Client: A lone lysine sits beside a leucine and an isoleucine in one loop of this site. The target is an inhibitor I9 domain-containing protein from Hanseniaspora, and the binder is a nanobody.

Target: MSFAANDFKTILLTFKDSSAAETFKKQASKLNGEIVHEYSLIKGLAVKVPKSLNLDSLKDNKDHGIVHVEEDQEVKTST

Starting nanobody: QVQLVESGGGLVQPGGSLRLSCAASGISISGEYMGWYRQAPGKQRELVARSLLGGYTEYADSVKGRFTISRDNDKSTVYLQMNSLKPEDTAVYYCNIIIIYRRGFRLGESWGQGTQVTVSS

Predicted complex (target, then binder):
């Protein structure tokens, strides 16, 4: 059984420095993640990941150098 | 509309110190990326320092150990403390903000008008 498109979410990860962002980019497939955009100025990556991914575990892993995680609000309309 | 106003530039002797301020209006700077760039005559504008999220910072190699960026989110202000100034630090210093639009994570960018820093004996 494969994941449907609605089983994924896009998150913004921001990192402590460029080195951490580059290292994560090379390892994104281990999280079943797809890099959809790179933001070199803010040391950030937009990544499509399974909705089942535990974001708290992702941020708590100090080896990644992640300092902030946000979910994309594009599919949610404003009030 | 976002406006950035730099202040604190001036003339200083080598080895001296200056503190630049950049006040932002029209936006809260909490959660945004604030930075300082500089441009010397005949040179391209270069990053000097950027305040990242989580208290992390980025510095050009030429200023590490001498310059410190900091911010006060309550005052919507970012600072650049410049110590041990050298003639090669002479430039117009520009404040910059990078805004992340949460729908699609698109970036916006705004600049101040600049403040002159001159380091000369």
């Amino acid at each position: 059984m494969s994941f449907a498109a609605n089983d994924f979410k896009t998150i913004l990860l921001t990192f402590k420095d460029s080195s951490a962002a580059e290292t994560f980019k090379k390892q994104a497939s281990k999280l079943n993640g797809e890099i959809v955009h790179e933001y070199s100025l803010i040391k950030g990556l937009a990544v499509k990941v399974p909705k089942s991914l535990n974001l708290d575990s992702l941020k708590d892993n100090k080896d990644h150098g992640i300092v902030h995680v946000e979910e994309d609000q594009e599919v949610k309309t404003s009030t | 509309q976002v406006q950035l106003v730099e202040s604190g530039g001036g003339l200083v002797q080598p080895g001296g110190s200056l503190r630049l301020s950049c006040a932002a209006s029209g936006i809260s700077i909490s959660g945004e990326y604030m930075g300082w760039y500089r441009q010397a005559p005949g040179k391209q504008r270069e990053l000097v320092a950027r305040s990242l999220l989580g208290g992390y910072t980025e510095y050009a190699d030429s200023v590490k150990g001498r310059f410190t960026i900091s911010r006060d989110n309550d005052k919507s202000t970012v600072y650049l403390q410049m110590n041990s100034l050298k003639p090669e630090d002479t430039a117009v210093y520009y404040c910059n903000i990078i805004i992340i639009y949460r729908r699609g994570f698109r970036l916006g960018e705004s600049w101040g008008q600049g403040t002159q820093v001159t380091v000369s004996s």

Consultant: Every structure and shift in binding here is a prediction, not a measurement. Numbering is sequential along each chain. Each step edits the template, the best nanobody so far, and the partners its residues touch are the target's.

Client: We begin with R50→L, R102→Y and F105→G. In CDR2, R50 hydrogen-bonds to target L41's backbone. In CDR3, R102 forms a salt bridge with E70, and F105 nestles among T10, I11, L12 and E70 to D72.

Consultant: Computed binding goes down, and no reliable pose emerges. Removing the ring probably hurts, though the edits are not separated.

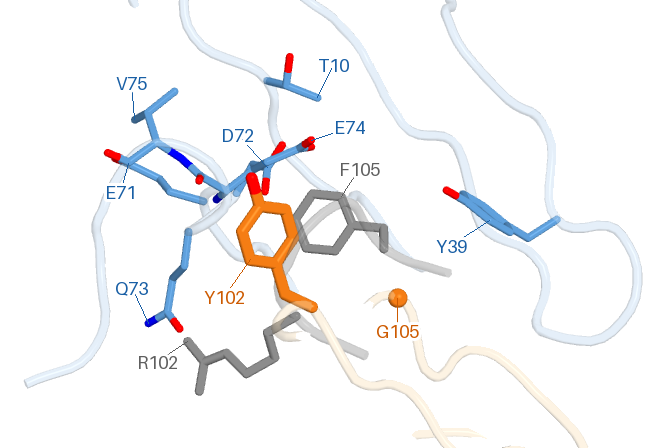
F105→G and R102→Y overlaid on the earlier pose near target T10, Y39 and Q73, with old side chains gray, new ones orange and target residues blue. These views use one predicted model apiece and draw its polar contacts as dashes; the description keeps to bonds found in a majority of the models.

Client: What about R103→P and G108→E in CDR3? R103 touches target Q73; G108 has no steady partner.

Consultant: They are predicted to improve binding, and this becomes the template. P103 reaches both Q73 and V75, while E108 stays free. Proline may stiffen the loop in a useful shape.

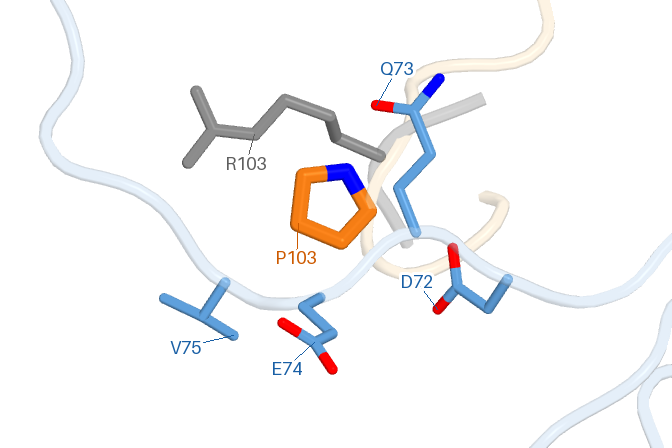
R103→P beside target Q73 and V75.

Client: Next come E58→S and I100→V. E58, in CDR2, pairs with target K43; I100, in CDR3, rests on L12.

Consultant: This variant is less likely to bind, by the model. Serine loses the salt bridge and valine only grazes L12; either could be responsible.

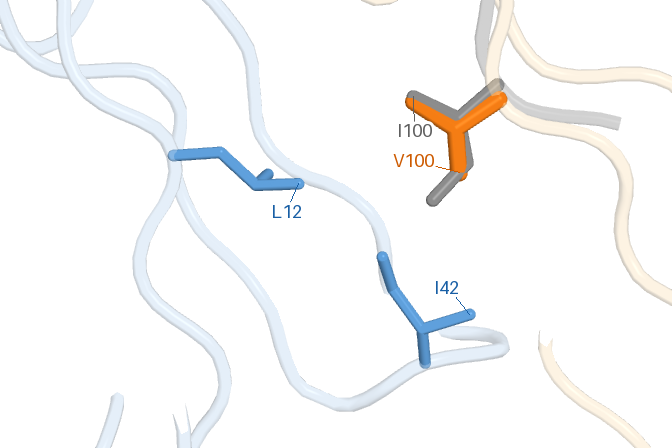
I100→V near target L12 and I42.

Client: And Y56→L, where CDR2 lies against target V67?

Consultant: It is predicted to be harmless, but is not kept. Leucine still covers V67, so the ring seems dispensable.

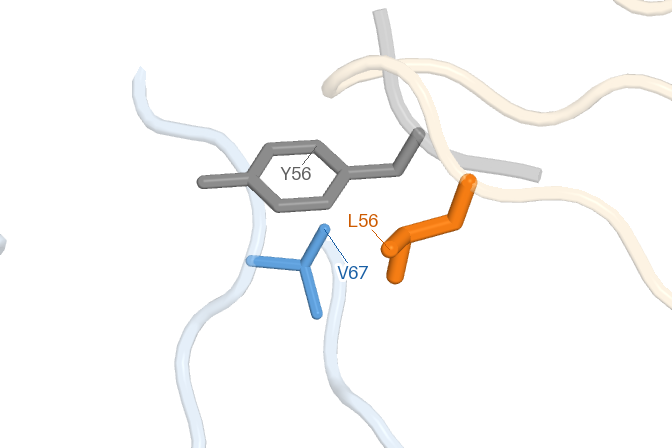
Y56→L beside target V67.

Client: How about I98→W and R102→N? I98, in CDR3, meets target L41 and I42; R102 holds E70 and Q73.

Consultant: The pair is predicted to impair binding. Tryptophan keeps the same partners, and asparagine hydrogen-bonds to E70 and nearby backbone. Those bonds may not replace the charge, or tryptophan may be too bulky.

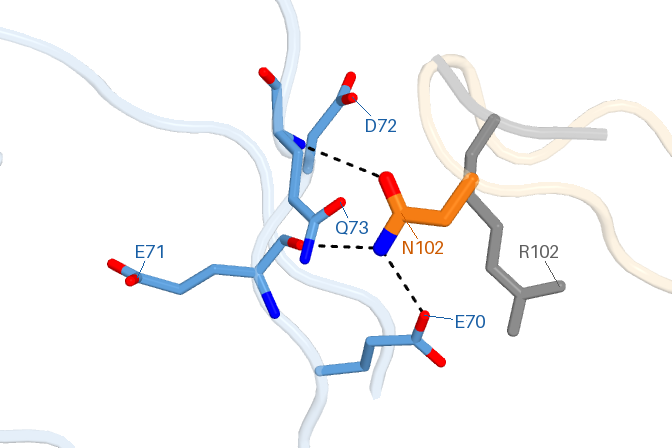
R102→N near target E70 to Q73.

Client: Take F105→K alone. The ring sits against target T10, I11, L12, E70 and D72.

Consultant: Computed binding goes down sharply, with no dependable pose. A charged amine probably suits this partly hydrophobic pocket poorly.

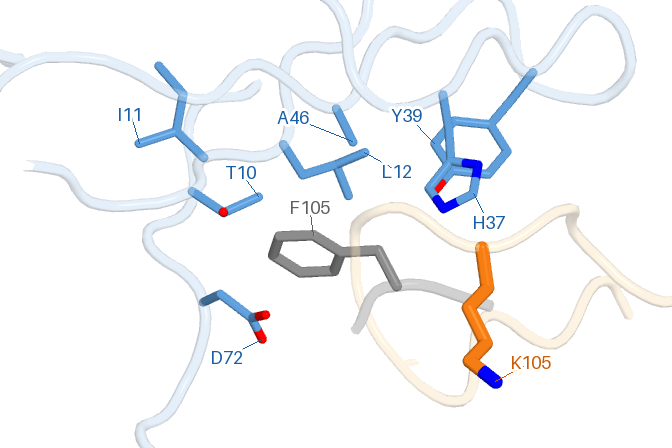
F105→K overlaid on the earlier pose near target I11, L12 and Y39.

Client: What of E58→Q, I100→V and R102→H, whose present partners include target K43, L12 and E70, respectively?

Consultant: Together they are predicted to be very harmful, and the pose is uncertain. Giving up both salt bridges is a plausible cause.

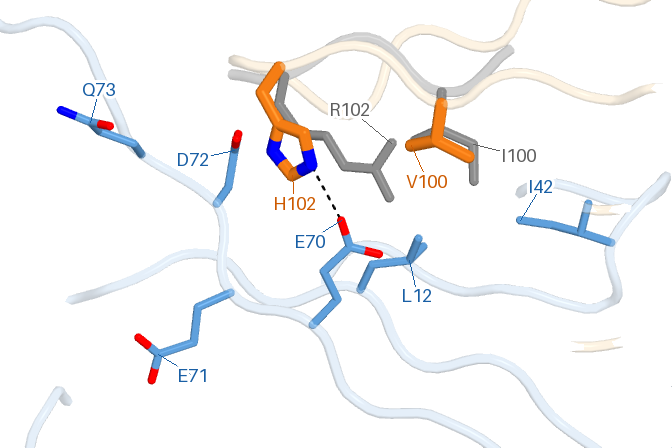
R102→H and I100→V near target L12, I42 and E70.

Client: Then L52→E, in CDR2? That leucine currently has no lasting contact.

Consultant: Computed binding goes up, and the edit joins the template. E52 forms a salt bridge with target K43, apparently putting an idle position to work.

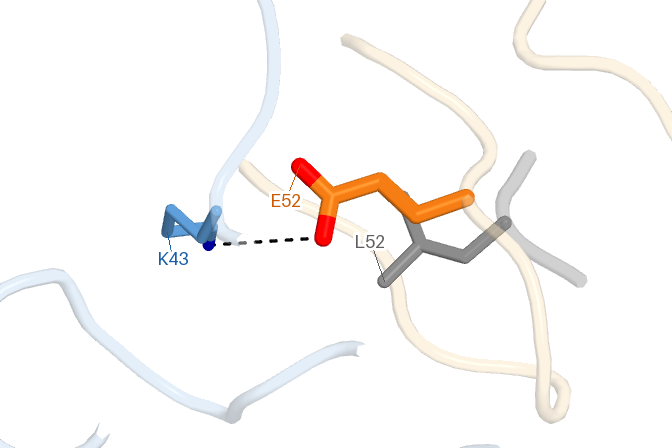
L52→E beside target K43.

Client: Consider L53→Y and F105→L. L53, in CDR2, leans on target H68; F105's pocket now includes A46.

Consultant: Binding is far less likely, by the model. Tyrosine retains H68, but leucine loses T10, I11 and E70, suggesting an underfilled pocket.

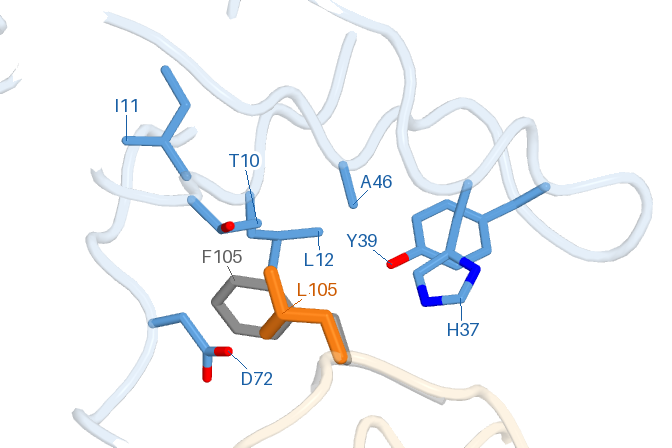
F105→L among target T10, I11, L12 and A46.

Client: Suppose that pocket edit, F105→L, comes with Y33→H, where CDR1 touches target I42?

Consultant: That is predicted to be harmful. Histidine keeps I42, leucine sheds the same contacts, and binder R50 loses its bond to L41. Suspicion falls on the shared leucine, though neither step isolates it.

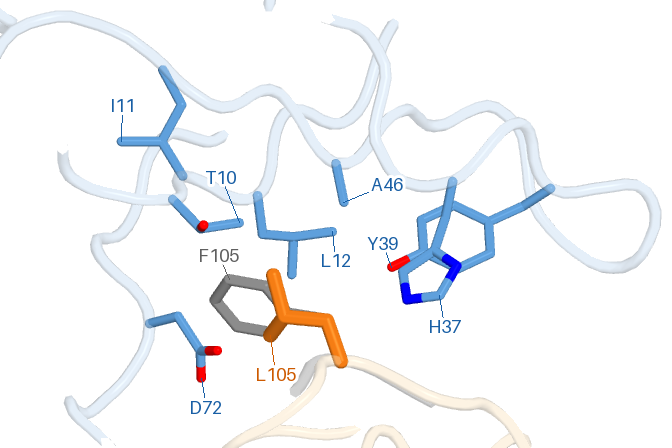
F105→L near target L12, Y39 and D72.

Client: Now L53→G and Y56→T. L53 covers target H68, while Y56 touches V67 and K16, bonding to the latter's backbone.

Consultant: Computed binding drops steeply. Both positions let go, and binder E52 loses K43. Their bulk may brace CDR2 against the target.

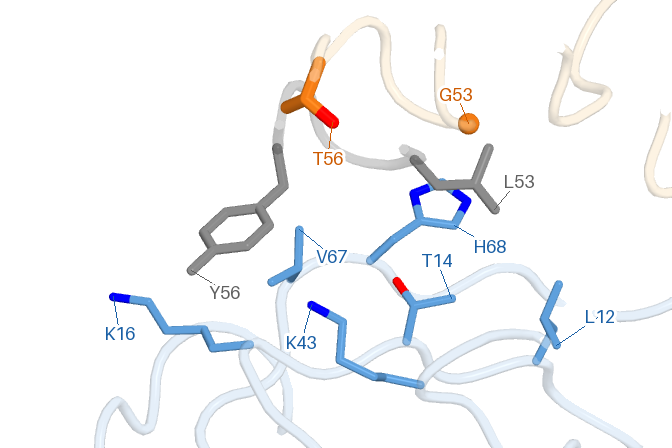
L53→G and Y56→T near target K16, K43, V67 and H68.

Client: What does P103→R do? The proline lies against target Q73 and V75.

Consultant: Restoring arginine is predicted to impair binding greatly. It merely brushes that stretch, binder G104 loses its backbone bond to D72, and F105 loses E70. This supports proline as a shaper of the loop.

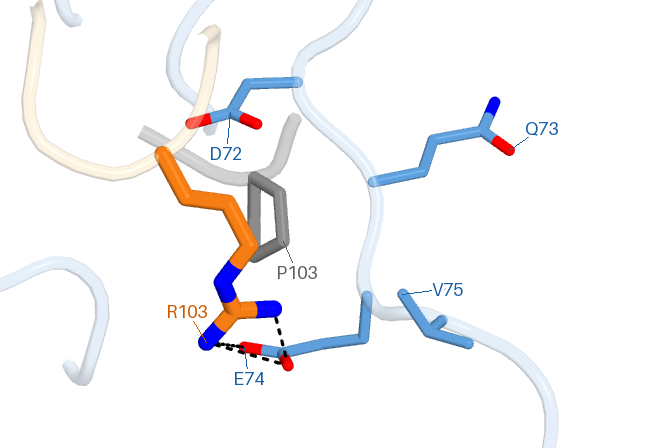
P103→R along target D72 to V75.

Client: And G54→L? This CDR2 glycine hardly reaches target V67 and H68.

Consultant: By the model, binding becomes less likely. Leucine contacts both, so contacts don't explain it; perhaps the turn needs glycine's flexibility.

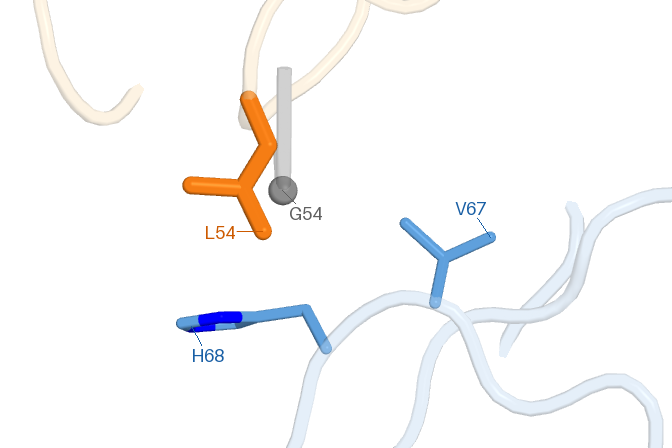
G54→L beside target V67 and H68.

Client: R50→E reverses a charge, at the residue bonded to target L41's backbone. What follows?

Consultant: Computed binding is about level, and the template stands. Glutamate finds no steady partner, so that hydrogen bond seems to contribute little overall.

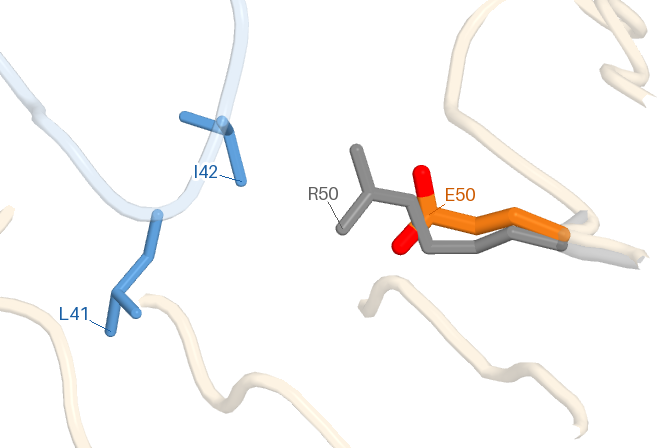
R50→E near target L41 and I42.

Client: How do Y33→H, R102→K and G104→T fare? Y33 touches target I42, R102 pairs with E70, and G104's backbone bonds to H37 and D72.

Consultant: They are predicted to be severely harmful, leaving no trustworthy pose. Lysine keeps the charge but is shorter, and threonine may distort the CDR3 turn; the blame cannot be assigned.

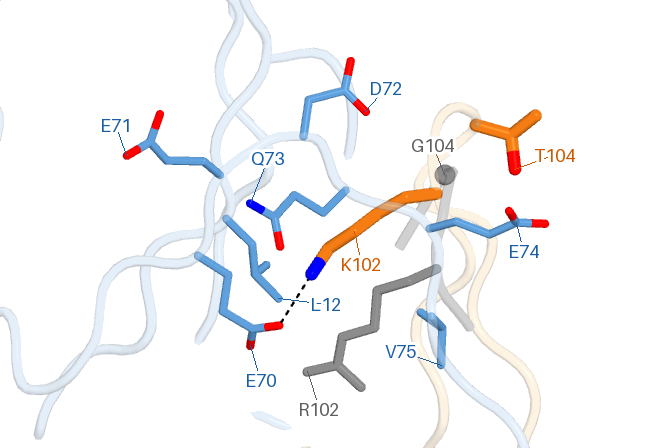
R102→K and G104→T near target E70, D72 and Q73.

Client: What about L53→S, R102→W and L107→I? L53 meets target H68, R102 holds E70, and L107, in CDR3, spans Y39, L41 and I42.

Consultant: This variant is much less likely to bind, by the model, and cannot be placed reliably. Lost charge and altered packing could both contribute.

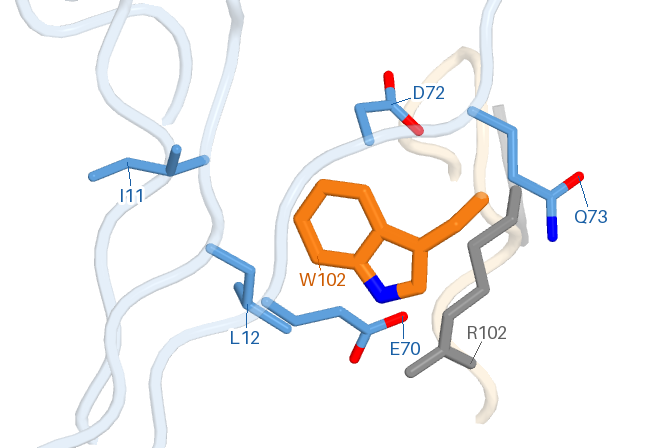
R102→W overlaid on the earlier pose near target E70 and Q73.

Client: Here are I100→M, F105→Y and E109→V, all in CDR3. They start on target L12, in the pocket and on L41, respectively.

Consultant: Computed binding goes far down. Methionine keeps L12, and tyrosine adds hydrogen bonds to E70 and D72, but V109 scarcely reaches L41 and binder L107 loses it. Weaker packing there, or the cost of burying a hydroxyl, may outweigh the new bonds.

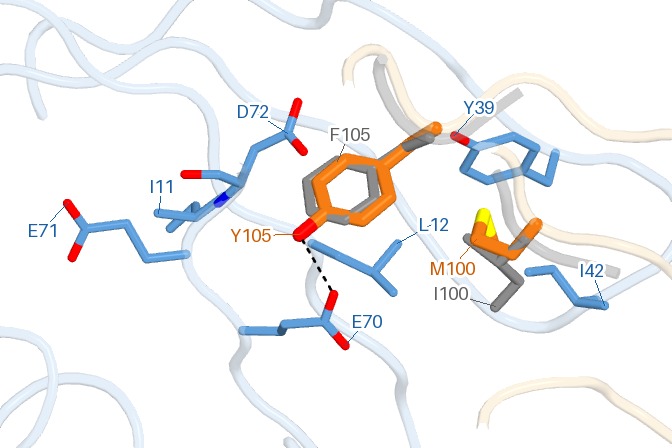
F105→Y and I100→M near target L12, E70 and D72.

Client: And E32→N, R50→E and Y56→L? E32, in CDR1, has no steady partner; R50 bonds to target L41, and Y56 contacts K16 and V67.

Consultant: The combination is predicted to be helpful and is kept. L56 retains both partners without the hydrogen bond, while N32 and E50 make no lasting contact. The edits at 50 and 56 each changed little alone, and the contacts don't explain this gain.

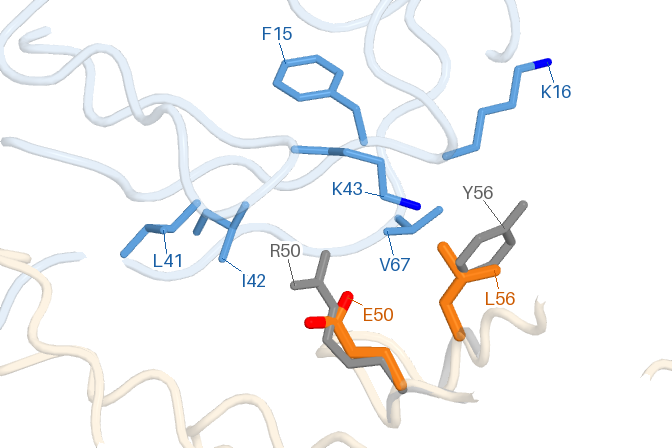
Y56→L and R50→E near target K16, L41, K43 and V67.

Client: Which design is best overall?

Consultant: This last template, which has a confidently modelled interface and far better computed binding than the start. It carries E32→N, R50→E, L52→E, Y56→L, R103→P and G108→E.

Final nanobody: QVQLVESGGGLVQPGGSLRLSCAASGISISGNYMGWYRQAPGKQRELVAESELGGLTEYADSVKGRFTISRDNDKSTVYLQMNSLKPEDTAVYYCNIIIIYRPGFRLEESWGQGTQVTVSS

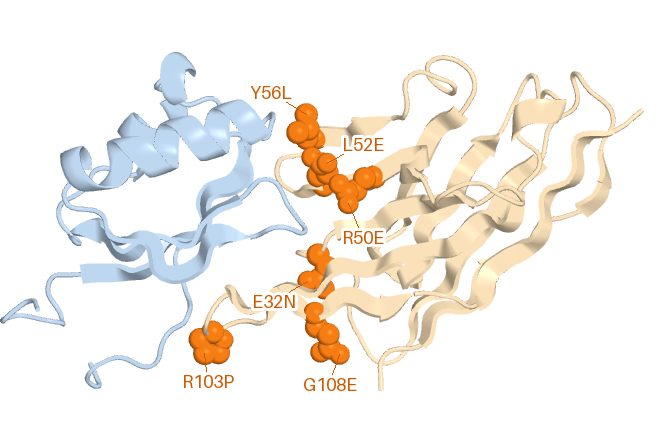
The final complex, with the target pale blue, the binder pale orange and side chains that differ from the start as orange spheres.

Client: So what does this target want from a binder?

Consultant: In CDR3, the predictions favor phenylalanine at 105 in the pocket around target L12, arginine at 102 opposite E70, and proline at 103, followed by a glycine whose backbone bonds to the target. Binder Y33, I98, I100 and L107 supply hydrophobic cover for target L12, Y39, L41 and I42. In CDR2, they favor glutamates at 52 and 58 around target K43, with sizeable hydrophobic side chains at 53 and 56 against H68 and V67.

They disfavor lysine at 105, arginine at 103 and leucine at 54. Other replacements at 105 or 102, removing the charge at 58, and shrinking 53 and 56 to small residues also look risky, though that evidence comes only from combined edits.